The target was a DUF2283 domain-containing protein from Actinomycetes.

Target sequence: MFIEARIPLVCSYDSDADAAYIYLDHPIPAGAAEQLVPFEPEDGMFNLDLNADGHVLGVEIIGARKYLPPALLQAILAQSQDTNE

Starting nanobody, numbered sequentially along the chain: QVQLQESGGGLVQAGGSLRLSCAASGRTDSTRSMGWFRQAPGKEREFVAAVYWLVGATYNADSVKGRFTISRDNAKNTVSLQMNSLKPEDTAVYYCAADQWDYDDGERIYYWGQGTQVTVSS

In silico complex, binder last:
């Protein structure tokens, strides 16, 4: 069976670190992330945070200006400016 | 909250070495990673190196691989960056960063030191 859905996710971007985070579970309490699965692209760093049961809690992308699809990064920046006002 | 204090910056000749240190104090038990970023005048801050607490793995930007080594002291919440074979393009303010989970709202938050200047003369 194939299922398609549209589900809003919390995303963040830190412009000083050039780091985006896509939450699959939000909020993530301190201590919940007990495993890390790293991947090292040429000009960045990607990580999965997992809980003790092996559920993916979130996705980190360092080097977001290079590696995140531009439309998604712009959407995050636009939303962040609105919430900061 | 965590407080970060860098040390070890200065002026060094090209080809030389320098060792940066960053001590974390205060709330350190939610640290996900610690590392170094740098910012040259008129440029964006860029990733240099990090160590991740859970796996102890270290990562370096391609521009510094083979020249810089990040390490941590597990008992002291301190990370160090050994910088060898320094080049003039390594001149920047070097910032220690700690990547933590916020206890109150569960957000990932970067905390930054004040920065330490590294100047590599030709």
């Amino acid at each position: 069976m194939f299922i398609e859905a549209r589900i809003p996710l919390v995303c963040s971007y830190d412009s000083d670190a050039d780091a985006a985070y896509i939450y699959l579970d939000h909020p993530i309490p301190a201590g919940a992330a007990e495993q890390l699965v790293p991947f090292e692209p040429e000009d960045g760093m990607f990580n999965l945070d997992l809980n003790a049961d092996g559920h993916v809690l979130g996705v980190e992308i360092i080097g977001a200006r290079k590696y995140l699809p531009p439309a998604l990064l712009q959407a995050i920046l636009a939303q962040s400016q609105d919430t900061n006002e | 909250q965590v407080q970060l204090q860098e040390s070890g910056g200065g002026l060094v000749q090209a080809g030389g070495s320098l060792r940066l240190s960053c001590a974390a104090s205060g709330r350190t038990d939610s640290t996900r990673s610690m590392g170094w970023f740098r910012q040259a005048p008129g440029k964006e801050r860029e990733f240099v190196a990090a160590v991740y607490w859970l796996v102890g793995a270290t990562y370096n930007a391609d521009s510094v691989k083979g020249r810089f080594t990040i390490s941590r002291d597990n008992a002291k919440n301190t990370v160090s960056l050994q910088m060898n074979s320094l080049k003039p393009e390594d001149t920047a303010v070097y910032y220690c960063a700690a990547d933590q989970w916020d206890y109150d709202d569960g957000e990932r938050i970067y905390y930054w030191g004040q920065g330490t200047q590294v100047t590599v003369s030709s």

All structures and outcomes here were computed, with the effect of each change inferred from how a prediction rated the interface.

## Variant 1: Y52F/L54I

In the binder's CDR2, Tyr52 lay against target Leu36, Met45 and Asn47 and hydrogen-bonded to Asn47 and Glu60, while Leu54 touched target Glu34 and Gln35. Y52F/L54I was predicted to be neutral and was not kept. Both replacements preserved the packing, but Phe52 made neither hydrogen bond, suggesting that the ring mattered more than its hydroxyl.

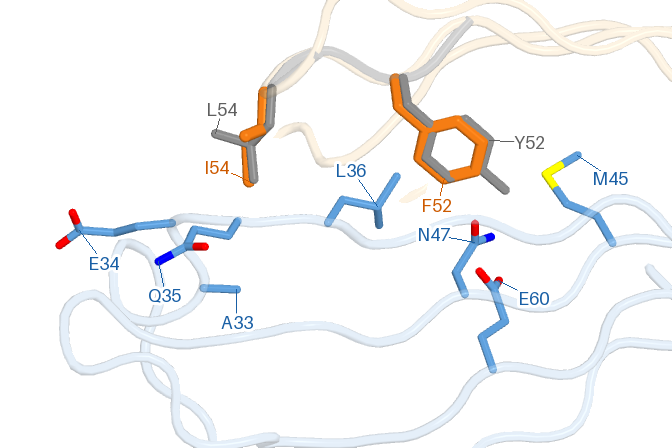
Y52F/L54I near target Glu34, Gln35, Leu36, Met45, Asn47 and Glu60, with old side chains in gray, new ones in orange and target residues in blue. In every panel, a dashed line is a polar contact in that particular model; a bond that most other predictions lack is treated as absent in the text.

## Variant 2: V55S/R108G

Binder Val55, in CDR2, rested on target Leu36. Arg108, in CDR3, lay against target Tyr21, formed a salt bridge with Glu60 and hydrogen-bonded through its backbone to Tyr23. V55S/R108G ranked worse than the starting design and could not be placed reliably on the target. Lost hydrophobic contact or a more flexible CDR3 might have been responsible, but the changes were not separated.

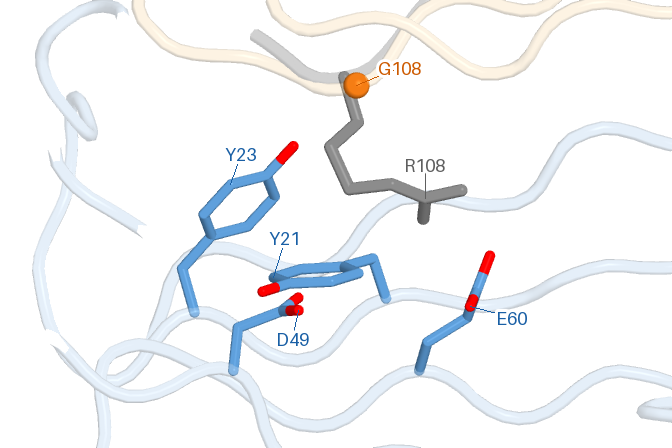
R108G with target Tyr21, Tyr23, Asp49 and Glu60.

## Variant 3: E107N/R108N

Binder Glu107 only grazed target Tyr23 and His26, while its CDR3 neighbor Arg108 engaged Tyr21, Tyr23 and Glu60. With E107N/R108N, predicted affinity increased, and this became the working design. Asn107 gained a hydrogen bond to target His26. Asn108 kept the backbone bond to Tyr23 but gave up the salt bridge and the Tyr21 contact. Small, neutral polar groups apparently suited this stretch, though neither change could be credited alone.

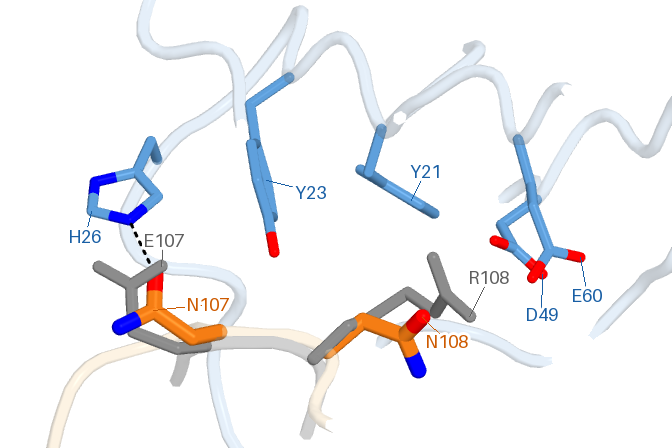
E107N/R108N with target Tyr21, Tyr23, His26 and Glu60.

## Variant 4: R32K/Y110R

Binder Arg32, in CDR1, formed salt bridges with target Asp49 and Glu60. Tyr110, in CDR3, covered target Asp14, Ala17 and Ala19 and hydrogen-bonded to Glu60. R32K/Y110R came out far behind the working design in the prediction, with no dependable binding mode. Lysine retains the charge but lacks arginine's broad hydrogen-bonding group, and arginine is a poor substitute for a ring lying on alanines. Either could have caused the loss.

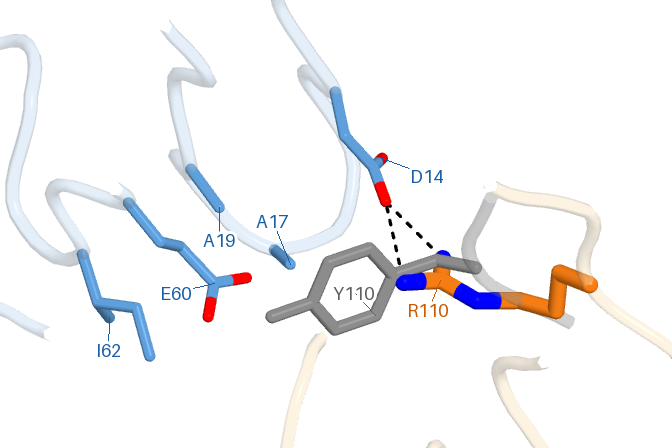
Y110R with target Asp14, Ala17, Ala19 and Glu60.

## Variant 5: L54P/Y59F

Binder Leu54 touched target Glu34 and Gln35, and Tyr59, also in CDR2, lay against Pro38, Glu40 and Met45. L54P/Y59F left predicted affinity about the same, so the working design stood. Phe59 kept all the tyrosine's partners. Pro54 reached only Gln35, and binder Val55 slipped off target Leu36, which suggested that this edge of the interface was forgiving.

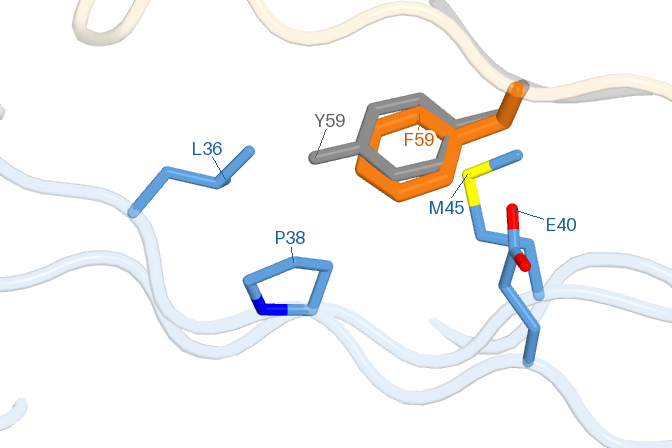
Y59F with target Leu36, Pro38, Glu40 and Met45.

## Variant 6: N107G

Binder Asn107 was hydrogen-bonded to target His26. Predicted affinity decreased with N107G. The glycine lost that bond and merely brushed target Tyr23. This single change supported a role for the asparagine side chain, although glycine may also have loosened the loop.

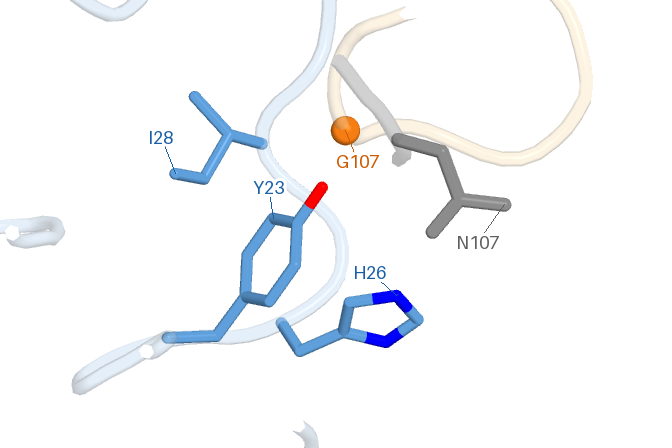
N107G with target Tyr23, His26 and Ile28.

## Variant 7: R32L/L54M

Binder Arg32 paired with target Asp49 and Glu60, and Leu54 sat against Glu34 and Gln35. R32L/L54M was predicted to be strongly deleterious, and the model found no convincing arrangement for the complex. Position 54 had accepted other side chains, so the likelier cause was leucine at 32, which could not compensate the two carboxylates.

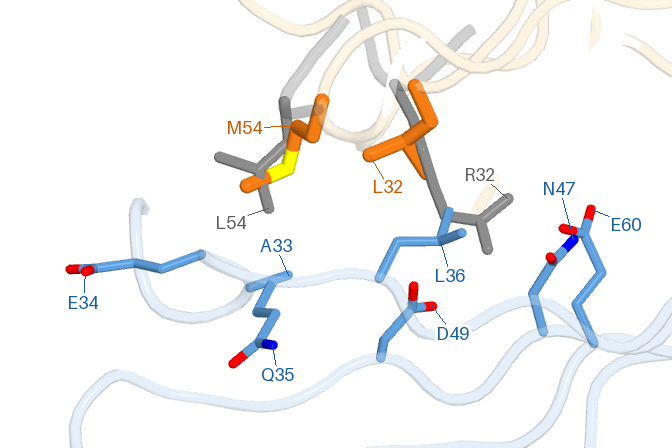
R32L/L54M with target Glu34, Gln35, Asp49 and Glu60.

## Variant 8: Y52F/N108R

Binder Tyr52 packed against target Leu36, Met45 and Asn47 and hydrogen-bonded to Asn47, while Asn108 made a backbone bond to Tyr23. Y52F/N108R ranked worse than the working design. Phe52 kept its packing without the hydrogen bond, and Arg108 regained the Tyr21 contact and Glu60 salt bridge. Since Y52F had been part of a neutral pair, suspicion fell on the arginine, though its contacts did not explain the decline.

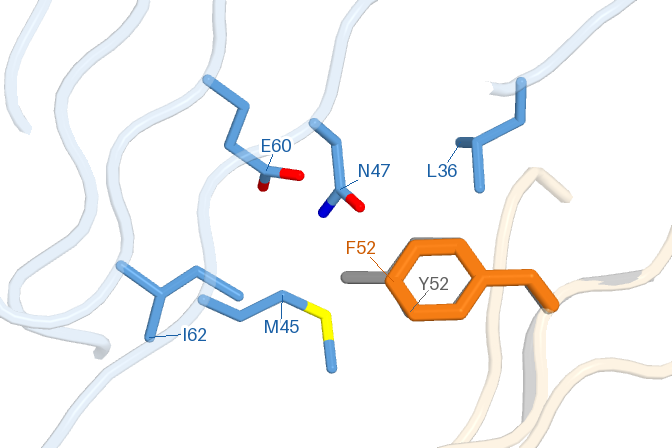
Y52F with target Leu36, Met45, Asn47 and Glu60.

## Variant 9: Y110R

Binder Tyr110 lay over target Asp14, Ala17 and Ala19 and hydrogen-bonded to Glu60. Y110R alone caused a large decrease in predicted affinity and left the binder's position uncertain. Nearby acids did not make a positive charge sufficient, probably because the small alanines called for a flat ring. This change could by itself have accounted for variant 4.

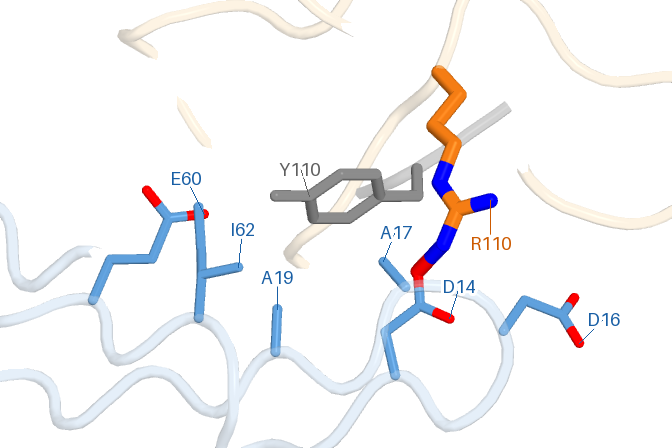
Y110R with target Asp14, Asp16, Ala17, Ala19 and Glu60.

## Variant 10: N108S

Binder Asn108 engaged target Tyr23 through a backbone hydrogen bond. N108S came out far behind in the prediction. Ser108 kept that bond and added contact with target Tyr21, while binder Leu54 lost touch with Glu34. These small shifts did not explain so large an effect, but being small and polar was evidently not enough at 108.

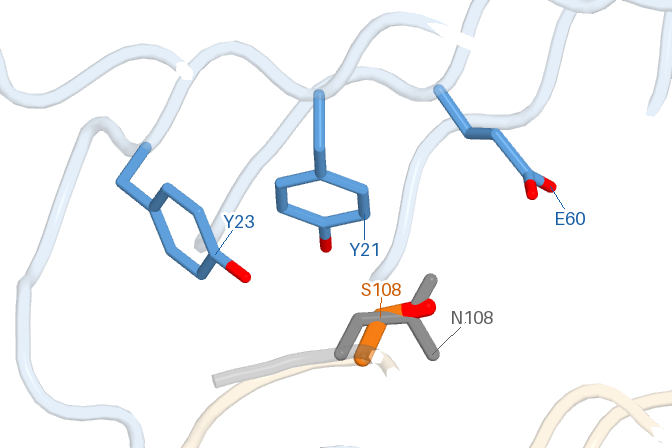
N108S with target Tyr21, Tyr23 and Glu60.

## Variant 11: R32Y

Binder Arg32 bridged the carboxylates of target Asp49 and Glu60. R32Y ranked far worse, and no trustworthy model of the complex emerged. Tyrosine is long and can donate a hydrogen bond, but it presumably could not stand in for a positive charge between two acids.

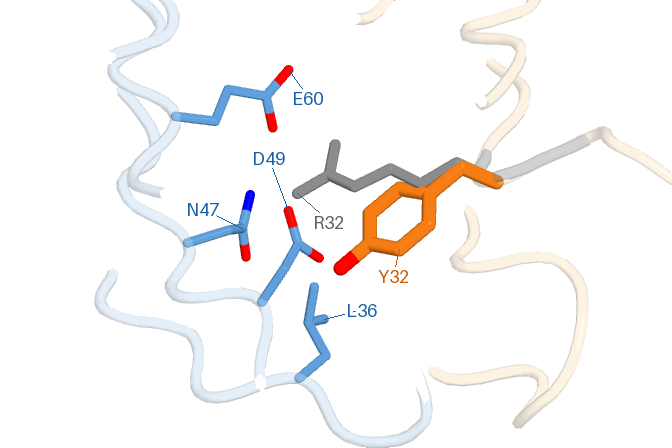
R32Y laid onto the earlier design's pose, with target Leu36, Asn47, Asp49 and Glu60.

## Variant 12: D105N/G106A

In the binder's CDR3, Asp105 lightly touched target His26 and Pro27, and Gly106 skimmed those residues along with Tyr23 and Ile28. Predicted affinity fell sharply with D105N/G106A. Asn105 had no consistent partner, and Ala106 pressed against Pro27 and made a backbone bond to His26. Binder Asn107 lost its own bond to His26, while Arg32 packed closer to target Asp49 and Glu60. The loop may have been pushed into a poorer fit by either change.

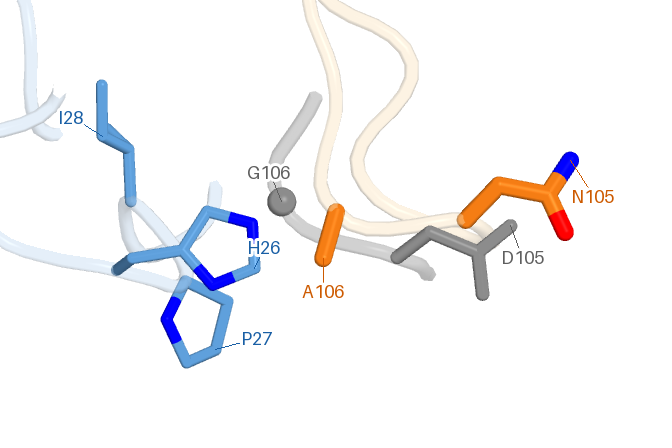
D105N/G106A with target His26, Pro27 and Ile28.

## Variant 13: R32N

Binder Arg32 supplied the countercharge for target Asp49 and Glu60. R32N was predicted to be highly deleterious, and the binder could not be positioned with confidence. Asparagine is polar but short and uncharged, so hydrogen-bonding ability alone seemed inadequate here.

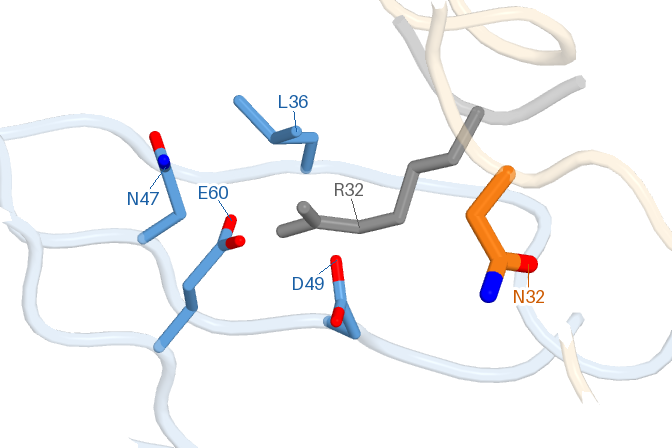
R32N with target Leu36, Asn47, Asp49 and Glu60.

## Variant 14: G106F

Binder Gly106 made only glancing contact with target Tyr23, His26, Pro27 and Ile28. G106F ranked far below the working design. Like the alanine before it, Phe106 met Pro27 and formed a backbone bond to His26. Binder framework residue Glu44 also lost contact with target Arg65. The similar results with small and large side chains suggested that the loop needed glycine's backbone freedom or close approach.

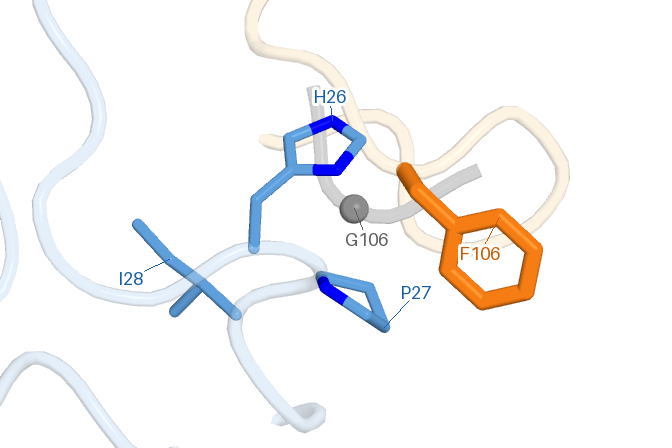
G106F with target His26, Pro27 and Ile28.

## Variant 15: Y103L/Y110R

Binder Tyr103, in CDR3, rested on target Ala30, while Tyr110 contacted Asp14, Ala17, Ala19 and Glu60. Y103L/Y110R produced a large drop in predicted affinity, without a well-defined complex. Y110R had done the same alone, so little could be learned about leucine at 103.

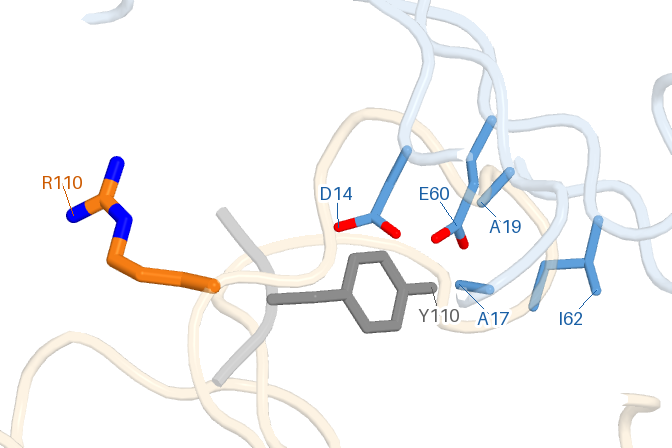
Y110R laid onto the earlier design's pose, with target Asp14, Ala17, Ala19 and Glu60.

## Variant 16: Y103D

Binder Tyr103 had target Ala30 as its only packing partner. Y103D was predicted to be beneficial and joined E107N/R108N in the working design. Asp103 scarcely reached Ala30, so no new contact explained the gain. A small, charged residue may have suited the loop's shape or its exposure to solvent better than the ring had.

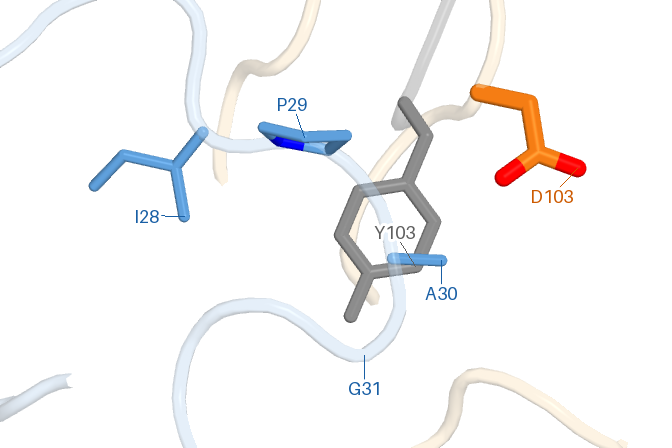
Y103D with target Ile28, Pro29, Ala30 and Gly31.

## Variant 17: R32Y

In the working design that now carried Asp103, binder Arg32 still formed salt bridges with target Asp49 and Glu60. R32Y came out far behind in the prediction. This time the complex could be modelled, with Tyr32 against target Leu36, Asp49 and Glu60 and hydrogen-bonded to Asp49. Binder Tyr52 and Tyr110 gained contacts, while Glu44, Val55 and Trp101 lost some. The new interactions apparently could not make up for the missing charge.

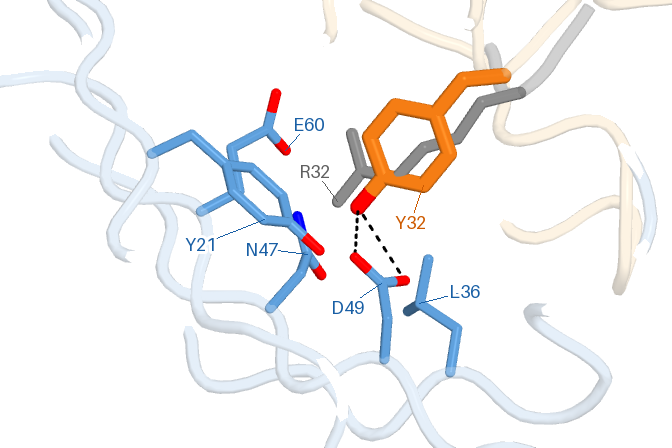
R32Y with target Leu36, Asn47, Asp49 and Glu60.

## Variant 18: W101F

Binder Trp101, in CDR3, nestled among target Tyr21, Ile28, Ala30, Ala33 and Asp49. Predicted affinity decreased with W101F, and the change was not kept. Phe101 no longer reached Ala30, and binder Val55 lost contact with target Leu36. The smaller ring probably filled this largely hydrophobic site less completely.

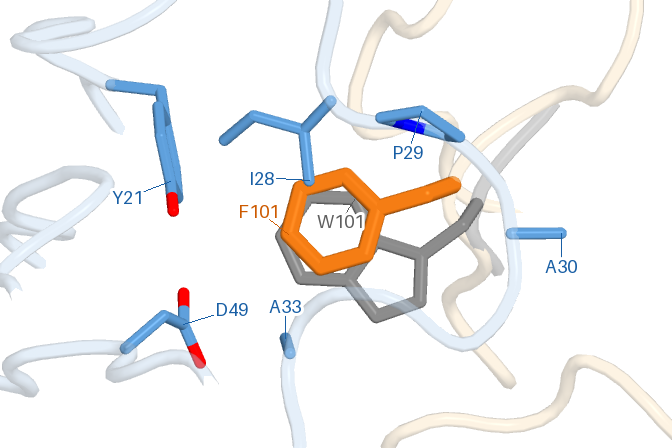
W101F with target Tyr21, Ile28, Ala30, Ala33 and Asp49.

## The resulting design

The best design overall carried Y103D/E107N/R108N. It ranked far better than the starting nanobody, and its interface was predicted with moderate confidence.

Final sequence: QVQLQESGGGLVQAGGSLRLSCAASGRTDSTRSMGWFRQAPGKEREFVAAVYWLVGATYNADSVKGRFTISRDNAKNTVSLQMNSLKPEDTAVYYCAADQWDDDDGNNIYYWGQGTQVTVSS

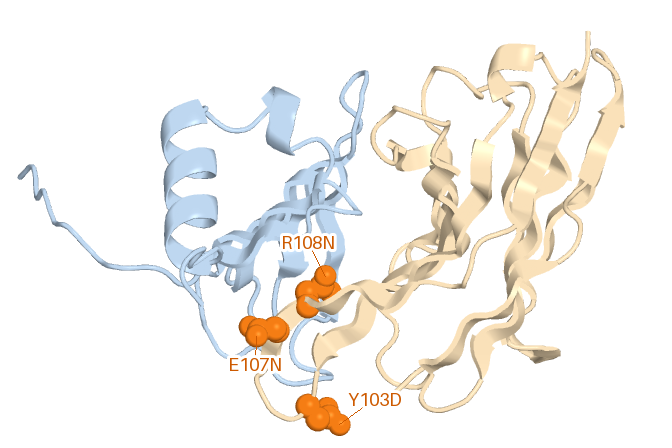
The whole final complex, with the target in pale blue, the binder in pale orange and the side chains that differ from the start as orange spheres.

## What the target favors

The predictions favored an interface built on three binder side chains: Arg32 to pair with target Asp49 and Glu60, Tyr110 to cover Ala17 and Ala19 while hydrogen-bonding to Glu60, and Trp101 to fill the site around Tyr21, Ile28 and Ala30. Uncharged residues at 32, arginine at 110 and a smaller ring at 101 were all disfavored. Lysine at 32 was never tested alone.

Along target residues 23 to 30, the predictions favored a CDR3 with glycine at 106, asparagine at 107 to bond with His26, asparagine at 108 and aspartate in place of tyrosine at 103. They argued against adding a side chain at 106, removing the one at 107 or using serine at 108, and a salt bridge from 108 brought no evident advantage.

CDR2 appeared more permissive. In paired changes, binder positions 52 and 59 tolerated phenylalanine against the target surface around Leu36, Pro38 and Met45, and position 54 tolerated isoleucine or proline.